Q: The target is a PIN domain nuclease from Campylobacterota, with this sequence: MKILLDINVVLDFFLQREPFFEEMYKIFSAVENKKIEGFLCASSINTIHYLTSKSLNKKTADEIVYKLLKLFEIAEVNKAVLLEALNSSFNDFEDSIVYSSAYMKGIDYIVTRDKKGFKTSKVKILTPAEMTAKL

The starting minibinder is: SLVDEAVEALLKAKDVEEAKAEFEEFVRKGSSPKEAIEKIEELAEKLDKAGPKGRKVGGTLFFDFRDKIEELKAQ

A: All structures and binding effects discussed here are computed, not measured.

Q: Does binding rise after F62L+R66K?

A: No, it is predicted to fall sharply. The binder's Phe62 rests against target Phe13, Phe28, Ser29 and Glu32, while its Arg66 forms a salt bridge with Glu32 and a hydrogen bond to the backbone of target Lys70. The candidate has no reliable pose. Both replacements are smaller and may not reach these partners, but their effects can't be separated.

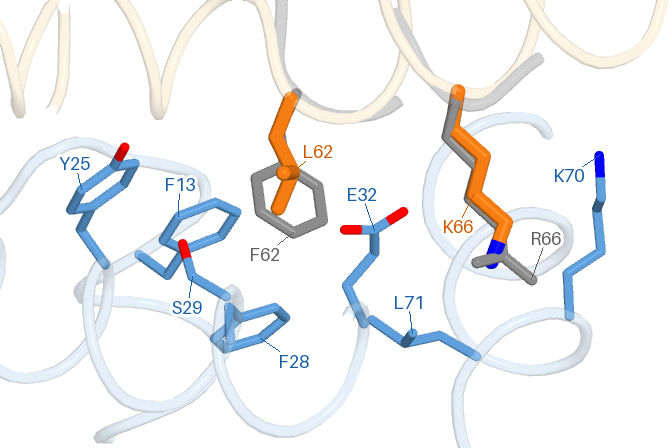
F62L+R66K near target Phe13, Phe28, Glu32 and Lys70, with old side chains gray, new ones orange and target residues blue. These views use one predicted model apiece and draw its polar contacts as dashes; the description keeps to bonds found in a majority of the models.

Q: Where does G58P+F62I belong: stronger binder, weaker binder or no change?

A: A much weaker binder in the prediction, with no convincing placement. Binder Gly58 only grazes target Tyr25, but proline there could distort helix 4, the main binding helix. Isoleucine also removes the ring at position 62, so either mutation could be responsible.

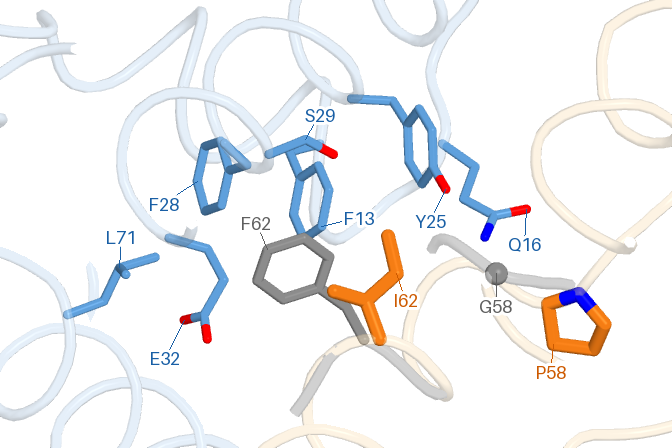
G58P+F62I overlaid on the parent's pose, near target Phe13, Tyr25 and Phe28.

Q: Suppose someone swaps in R55P+G59I. Is that an upgrade?

A: No, a large predicted downgrade, without a dependable pose. Binder Arg55 lies against target Glu22 and Tyr25, pairing with the glutamate's charge. Binder Gly59 lightly touches target Phe13, Gln16, Phe21 and Tyr25. Proline gives up the salt bridge, and isoleucine may crowd a tight space.

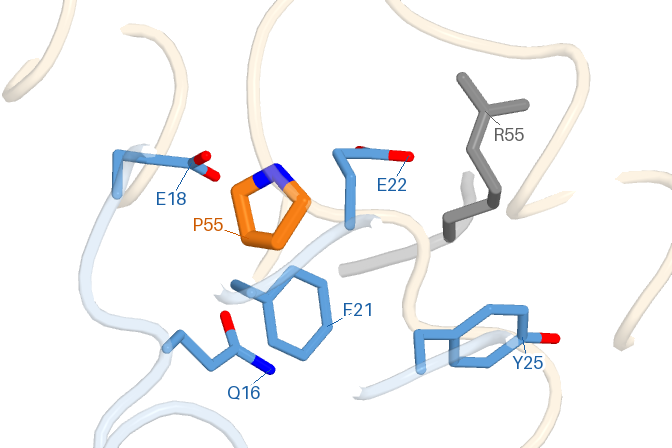
R55P overlaid on the parent's pose, near target Phe21, Glu22 and Tyr25.

Q: Would A44V+R66Y be preferred over the parent for engaging the target?

A: Yes, it is predicted to bind better, and it becomes the parent. On binder helix 3, Val44 brushes target Tyr25, where alanine has no steady contact. Binder Tyr66 still leans on target Glu32, though without arginine's salt bridge or backbone hydrogen bond. A close approach of like charges, binder Lys20 and target Lys67, also disappears. Better packing or less repulsion could explain the gain, but neither mutation can take sole credit.

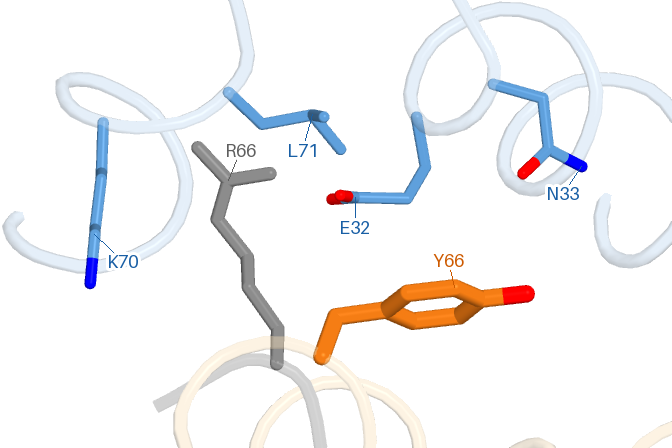
R66Y near target Glu32, Asn33, Lys70 and Leu71.

Q: So if I introduce T60D+F62L into this new parent, does binding go down?

A: Yes, predicted binding drops steeply, and no clear pose emerges. Binder Thr60 hydrogen-bonds to target Gln16. This candidate puts a charge there while also taking the binder's Phe62 ring away from target Phe13 and Phe28, so the cause is ambiguous.

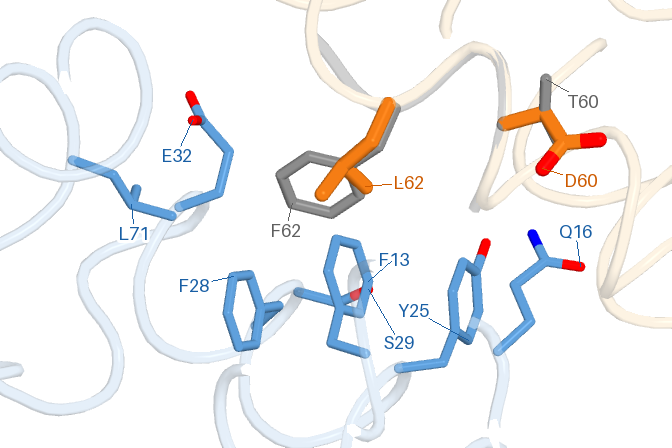
T60D+F62L overlaid on the parent's pose, near target Phe13, Gln16 and Phe28.

Q: Does binding rise with F62R+E70Q?

A: No, it is computed to fall a long way, leaving the pose uncertain. Arginine brings a charge to the largely nonpolar site of binder Phe62, which is probably costly. Glutamine also forfeits the salt bridge from binder Glu70 to target Lys70.

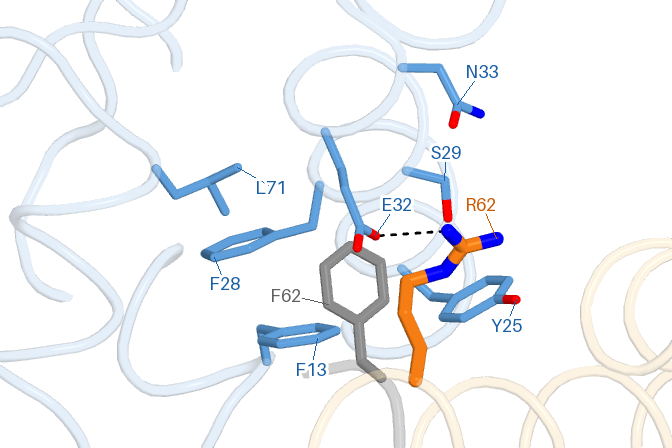
F62R near target Phe13, Phe28, Ser29 and Glu32.

Q: How would you sort F63E: stronger, weaker or unchanged?

A: Far weaker, by prediction. Binder Phe63 nestles against target Phe14, Lys67 and Leu71, and with glutamate there is no trustworthy pose. This lone mutation suggests that the patch needs hydrophobic packing, and that the nearby lysine cannot compensate for burying an acid.

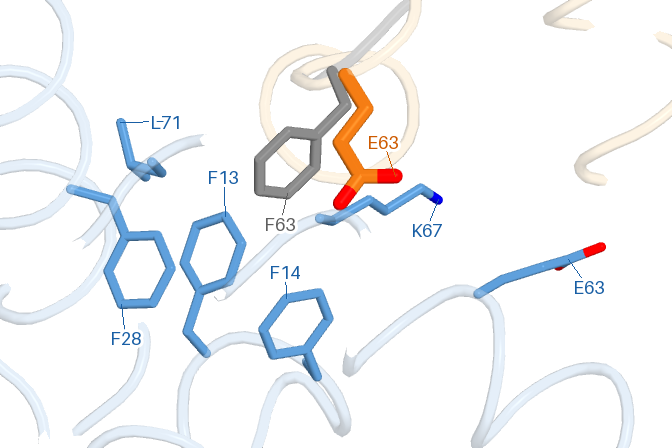
F63E overlaid on the parent's pose, near target Phe14, Lys67 and Leu71.

Q: Suppose T60H goes in. Would that improve binding?

A: No, it is a predicted downgrade. Binder His60 keeps threonine's hydrogen bond to target Gln16 and adds packing against it. The contacts don't explain the loss, though the larger ring may fit less comfortably.

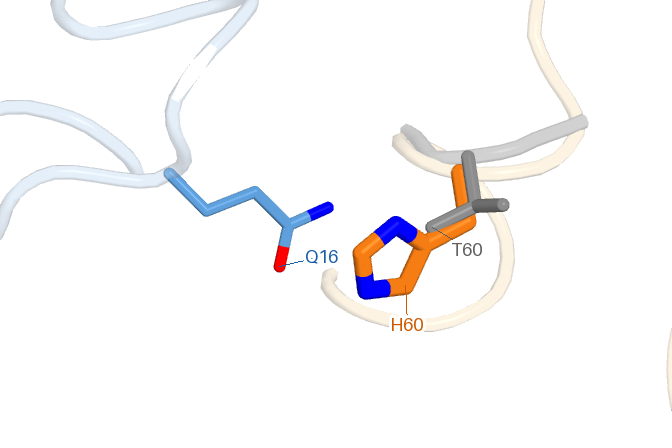
T60H beside target Gln16.

Q: Would the E70Y candidate be preferred over the parent?

A: No, neither is expected to bind better, so the parent stays. Binder position 70 trades its salt bridge with target Lys70 for a hydrogen bond and packing with target Glu32. The exchange appears roughly even.

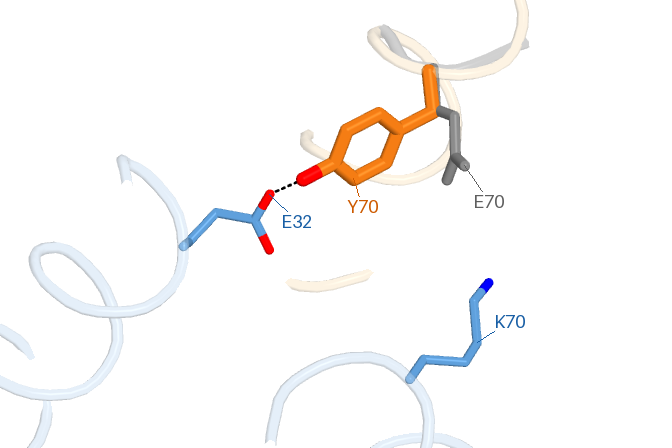
E70Y near target Glu32 and Lys70.

Q: If I introduce G59M, does binding go down?

A: Yes, modelled binding drops heavily, with no settled pose. Even without a side chain, binder Gly59 skims target Phe13, Gln16, Phe21 and Tyr25. Methionine might suit those aromatic neighbors chemically, but the helix probably sits too close to leave it room.

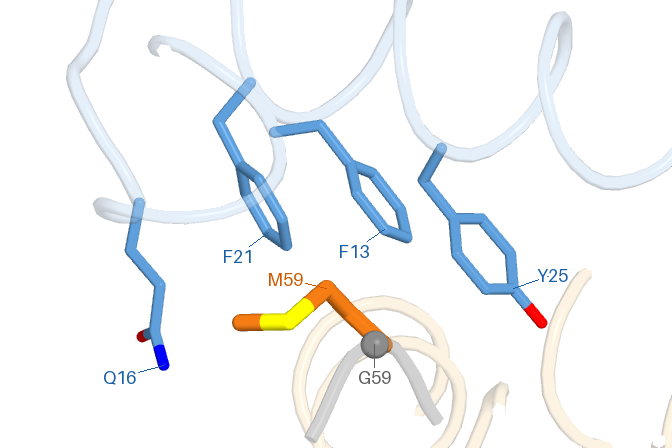
G59M near target Phe13, Gln16, Phe21 and Tyr25.

Q: Can you tell whether binding rises after P52N+T60N?

A: It falls greatly in the prediction, and the binder can't be placed reliably. Binder Pro52 has only a glancing contact with target Glu22, while binder Thr60 bonds to target Gln16. Asparagine can also form hydrogen bonds, but its geometry differs, and losing proline may alter the helix's shape. Either could matter.

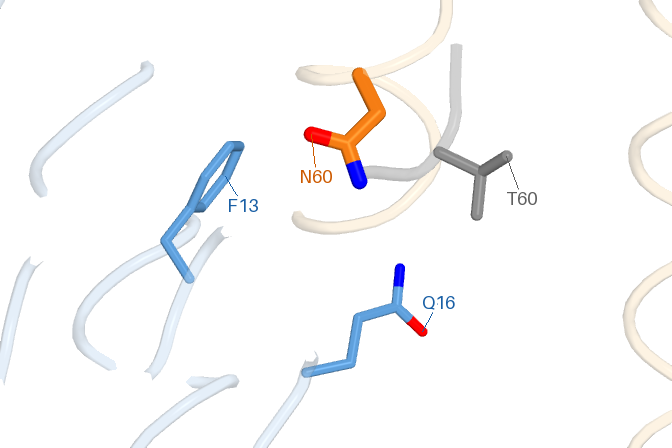
T60N overlaid on the parent's pose, near target Phe13 and Gln16.

Q: Which bin takes F63V+D67E: stronger, weaker or no change?

A: Much weaker, as computed, and without a credible pose. Valine is hydrophobic but probably too short to replace binder Phe63 against target Phe14 and Leu71. Binder Asp67 pairs with target Lys70, and glutamate keeps that charge while changing its reach, so it may contribute too.

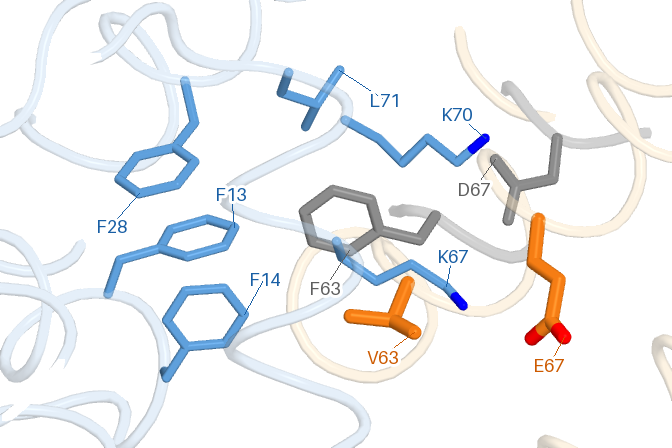
F63V+D67E near target Phe14, Lys67, Lys70 and Leu71.

Q: Suppose someone tries G59W+Y66S. Is that an upgrade?

A: No, a severe predicted downgrade, with the pose unresolved. Tryptophan at binder position 59 fits the same crowding explanation as isoleucine and methionine. Serine also removes the binder's Tyr66 ring, which lies against target Glu32.

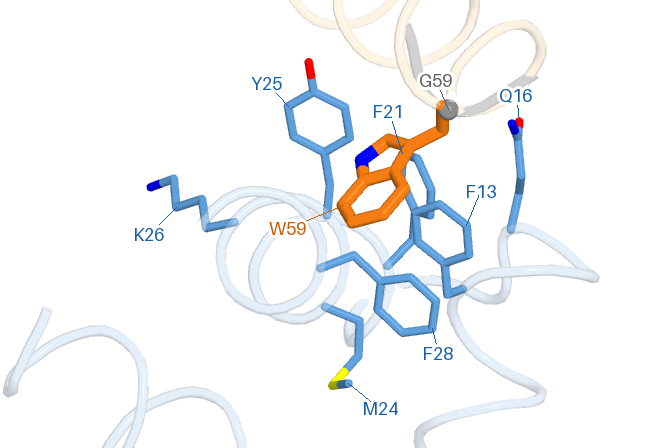
G59W overlaid on the parent's pose, near target Phe13, Gln16, Phe21 and Tyr25.

Q: Would T60D alone be preferred over the parent?

A: No, the parent is predicted to bind far better. Binder Asp60 retains the hydrogen bond to target Gln16, and binder Tyr66 even gains contact with target Lys70, so the contacts don't account for it. Taken with histidine and asparagine, this suggests that threonine's compact, neutral, branched side chain matters beyond its hydrogen bond. T60D could also be enough to explain the T60D+F62L result.

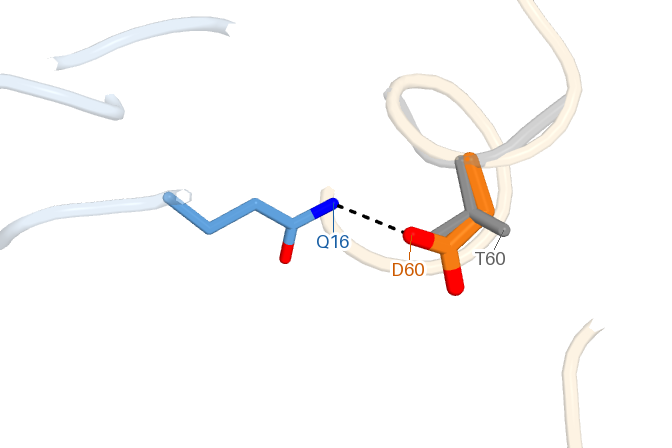
T60D beside target Gln16.

Q: So if I introduce F62Q+F63L, does binding go down?

A: Yes, it is predicted to drop sharply, with no reliable placement. In the parent, binder Phe62 rests on target Phe13 and Phe28, and binder Phe63 on target Phe14 and Leu71. Polar glutamine and smaller leucine probably cover this nonpolar patch less well than the two rings, though the share of each mutation is unknown.

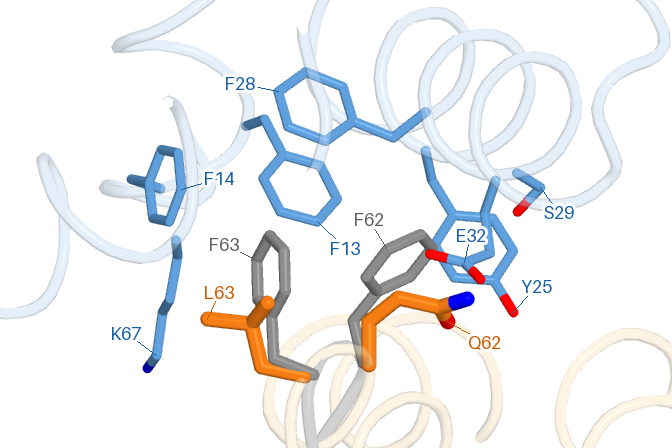
F62Q+F63L overlaid on the parent's pose, near target Phe13, Phe14, Phe28 and Lys67.

Q: Does binding rise after I69K?

A: Yes, predicted binding rises greatly, and this candidate becomes the parent. Binder Ile69 has no steady target contact, whereas Lys69 forms a salt bridge with target Glu32, plausibly replacing the charge pairing given up with R66Y. Elsewhere, binder Asp48 gains a hydrogen bond to target Tyr25, and binder Tyr66 settles against target Lys70.

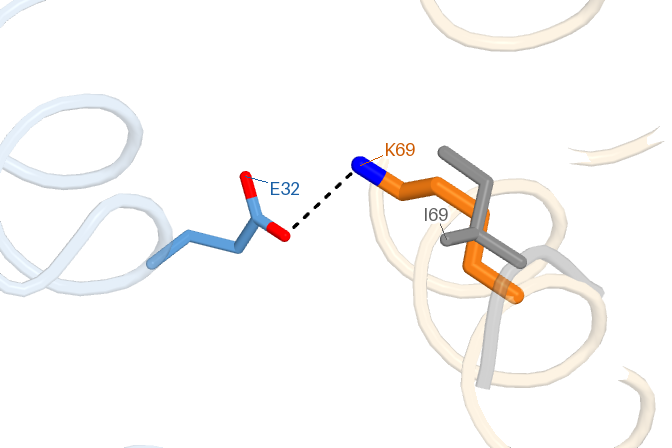
I69K beside target Glu32.

Q: Which design is best overall?

A: The one carrying A44V+R66Y+I69K, which has a confidently modelled interface and is predicted to bind far better than the start: SLVDEAVEALLKAKDVEEAKAEFEEFVRKGSSPKEAIEKIEELVEKLDKAGPKGRKVGGTLFFDFYDKKEELKAQ

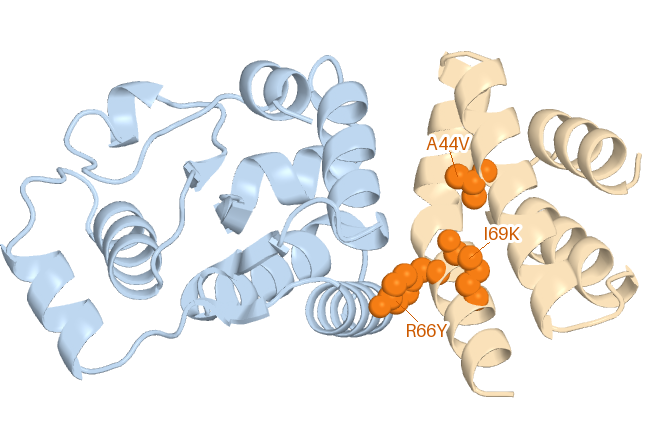
The final complex, with the target pale blue, the binder pale orange and the side chains changed by A44V+R66Y+I69K as orange spheres.

Q: What does this target want from a binder?

A: The predictions favor a closely seated helix with an aromatic center. Binder Phe62 and Phe63 cover the target patch around Phe13, Phe14, Phe28 and Leu71. The evidence is more direct for Phe63, since Phe62 is never changed alone. Beside them, the binder does best with Gly59, apparently for clearance, and Thr60, which bonds to target Gln16.

Around that center, they favor complementary charges: binder Arg55 with target Glu22, binder Asp67 with target Lys70, and especially binder Lys69 with target Glu32. The binder's Tyr66 adds packing against target Glu32 and Lys70, while its Asp48 hydrogen-bonds to target Tyr25 and its Lys56 makes a backbone hydrogen bond with target Gln16. Binder position 70 accepts glutamate or tyrosine about equally.

They argue against bulk at binder position 59, swapping out Thr60, and smaller or charged residues at 62 and 63. New prolines in the binding helix also look risky, though they appear only alongside other mutations.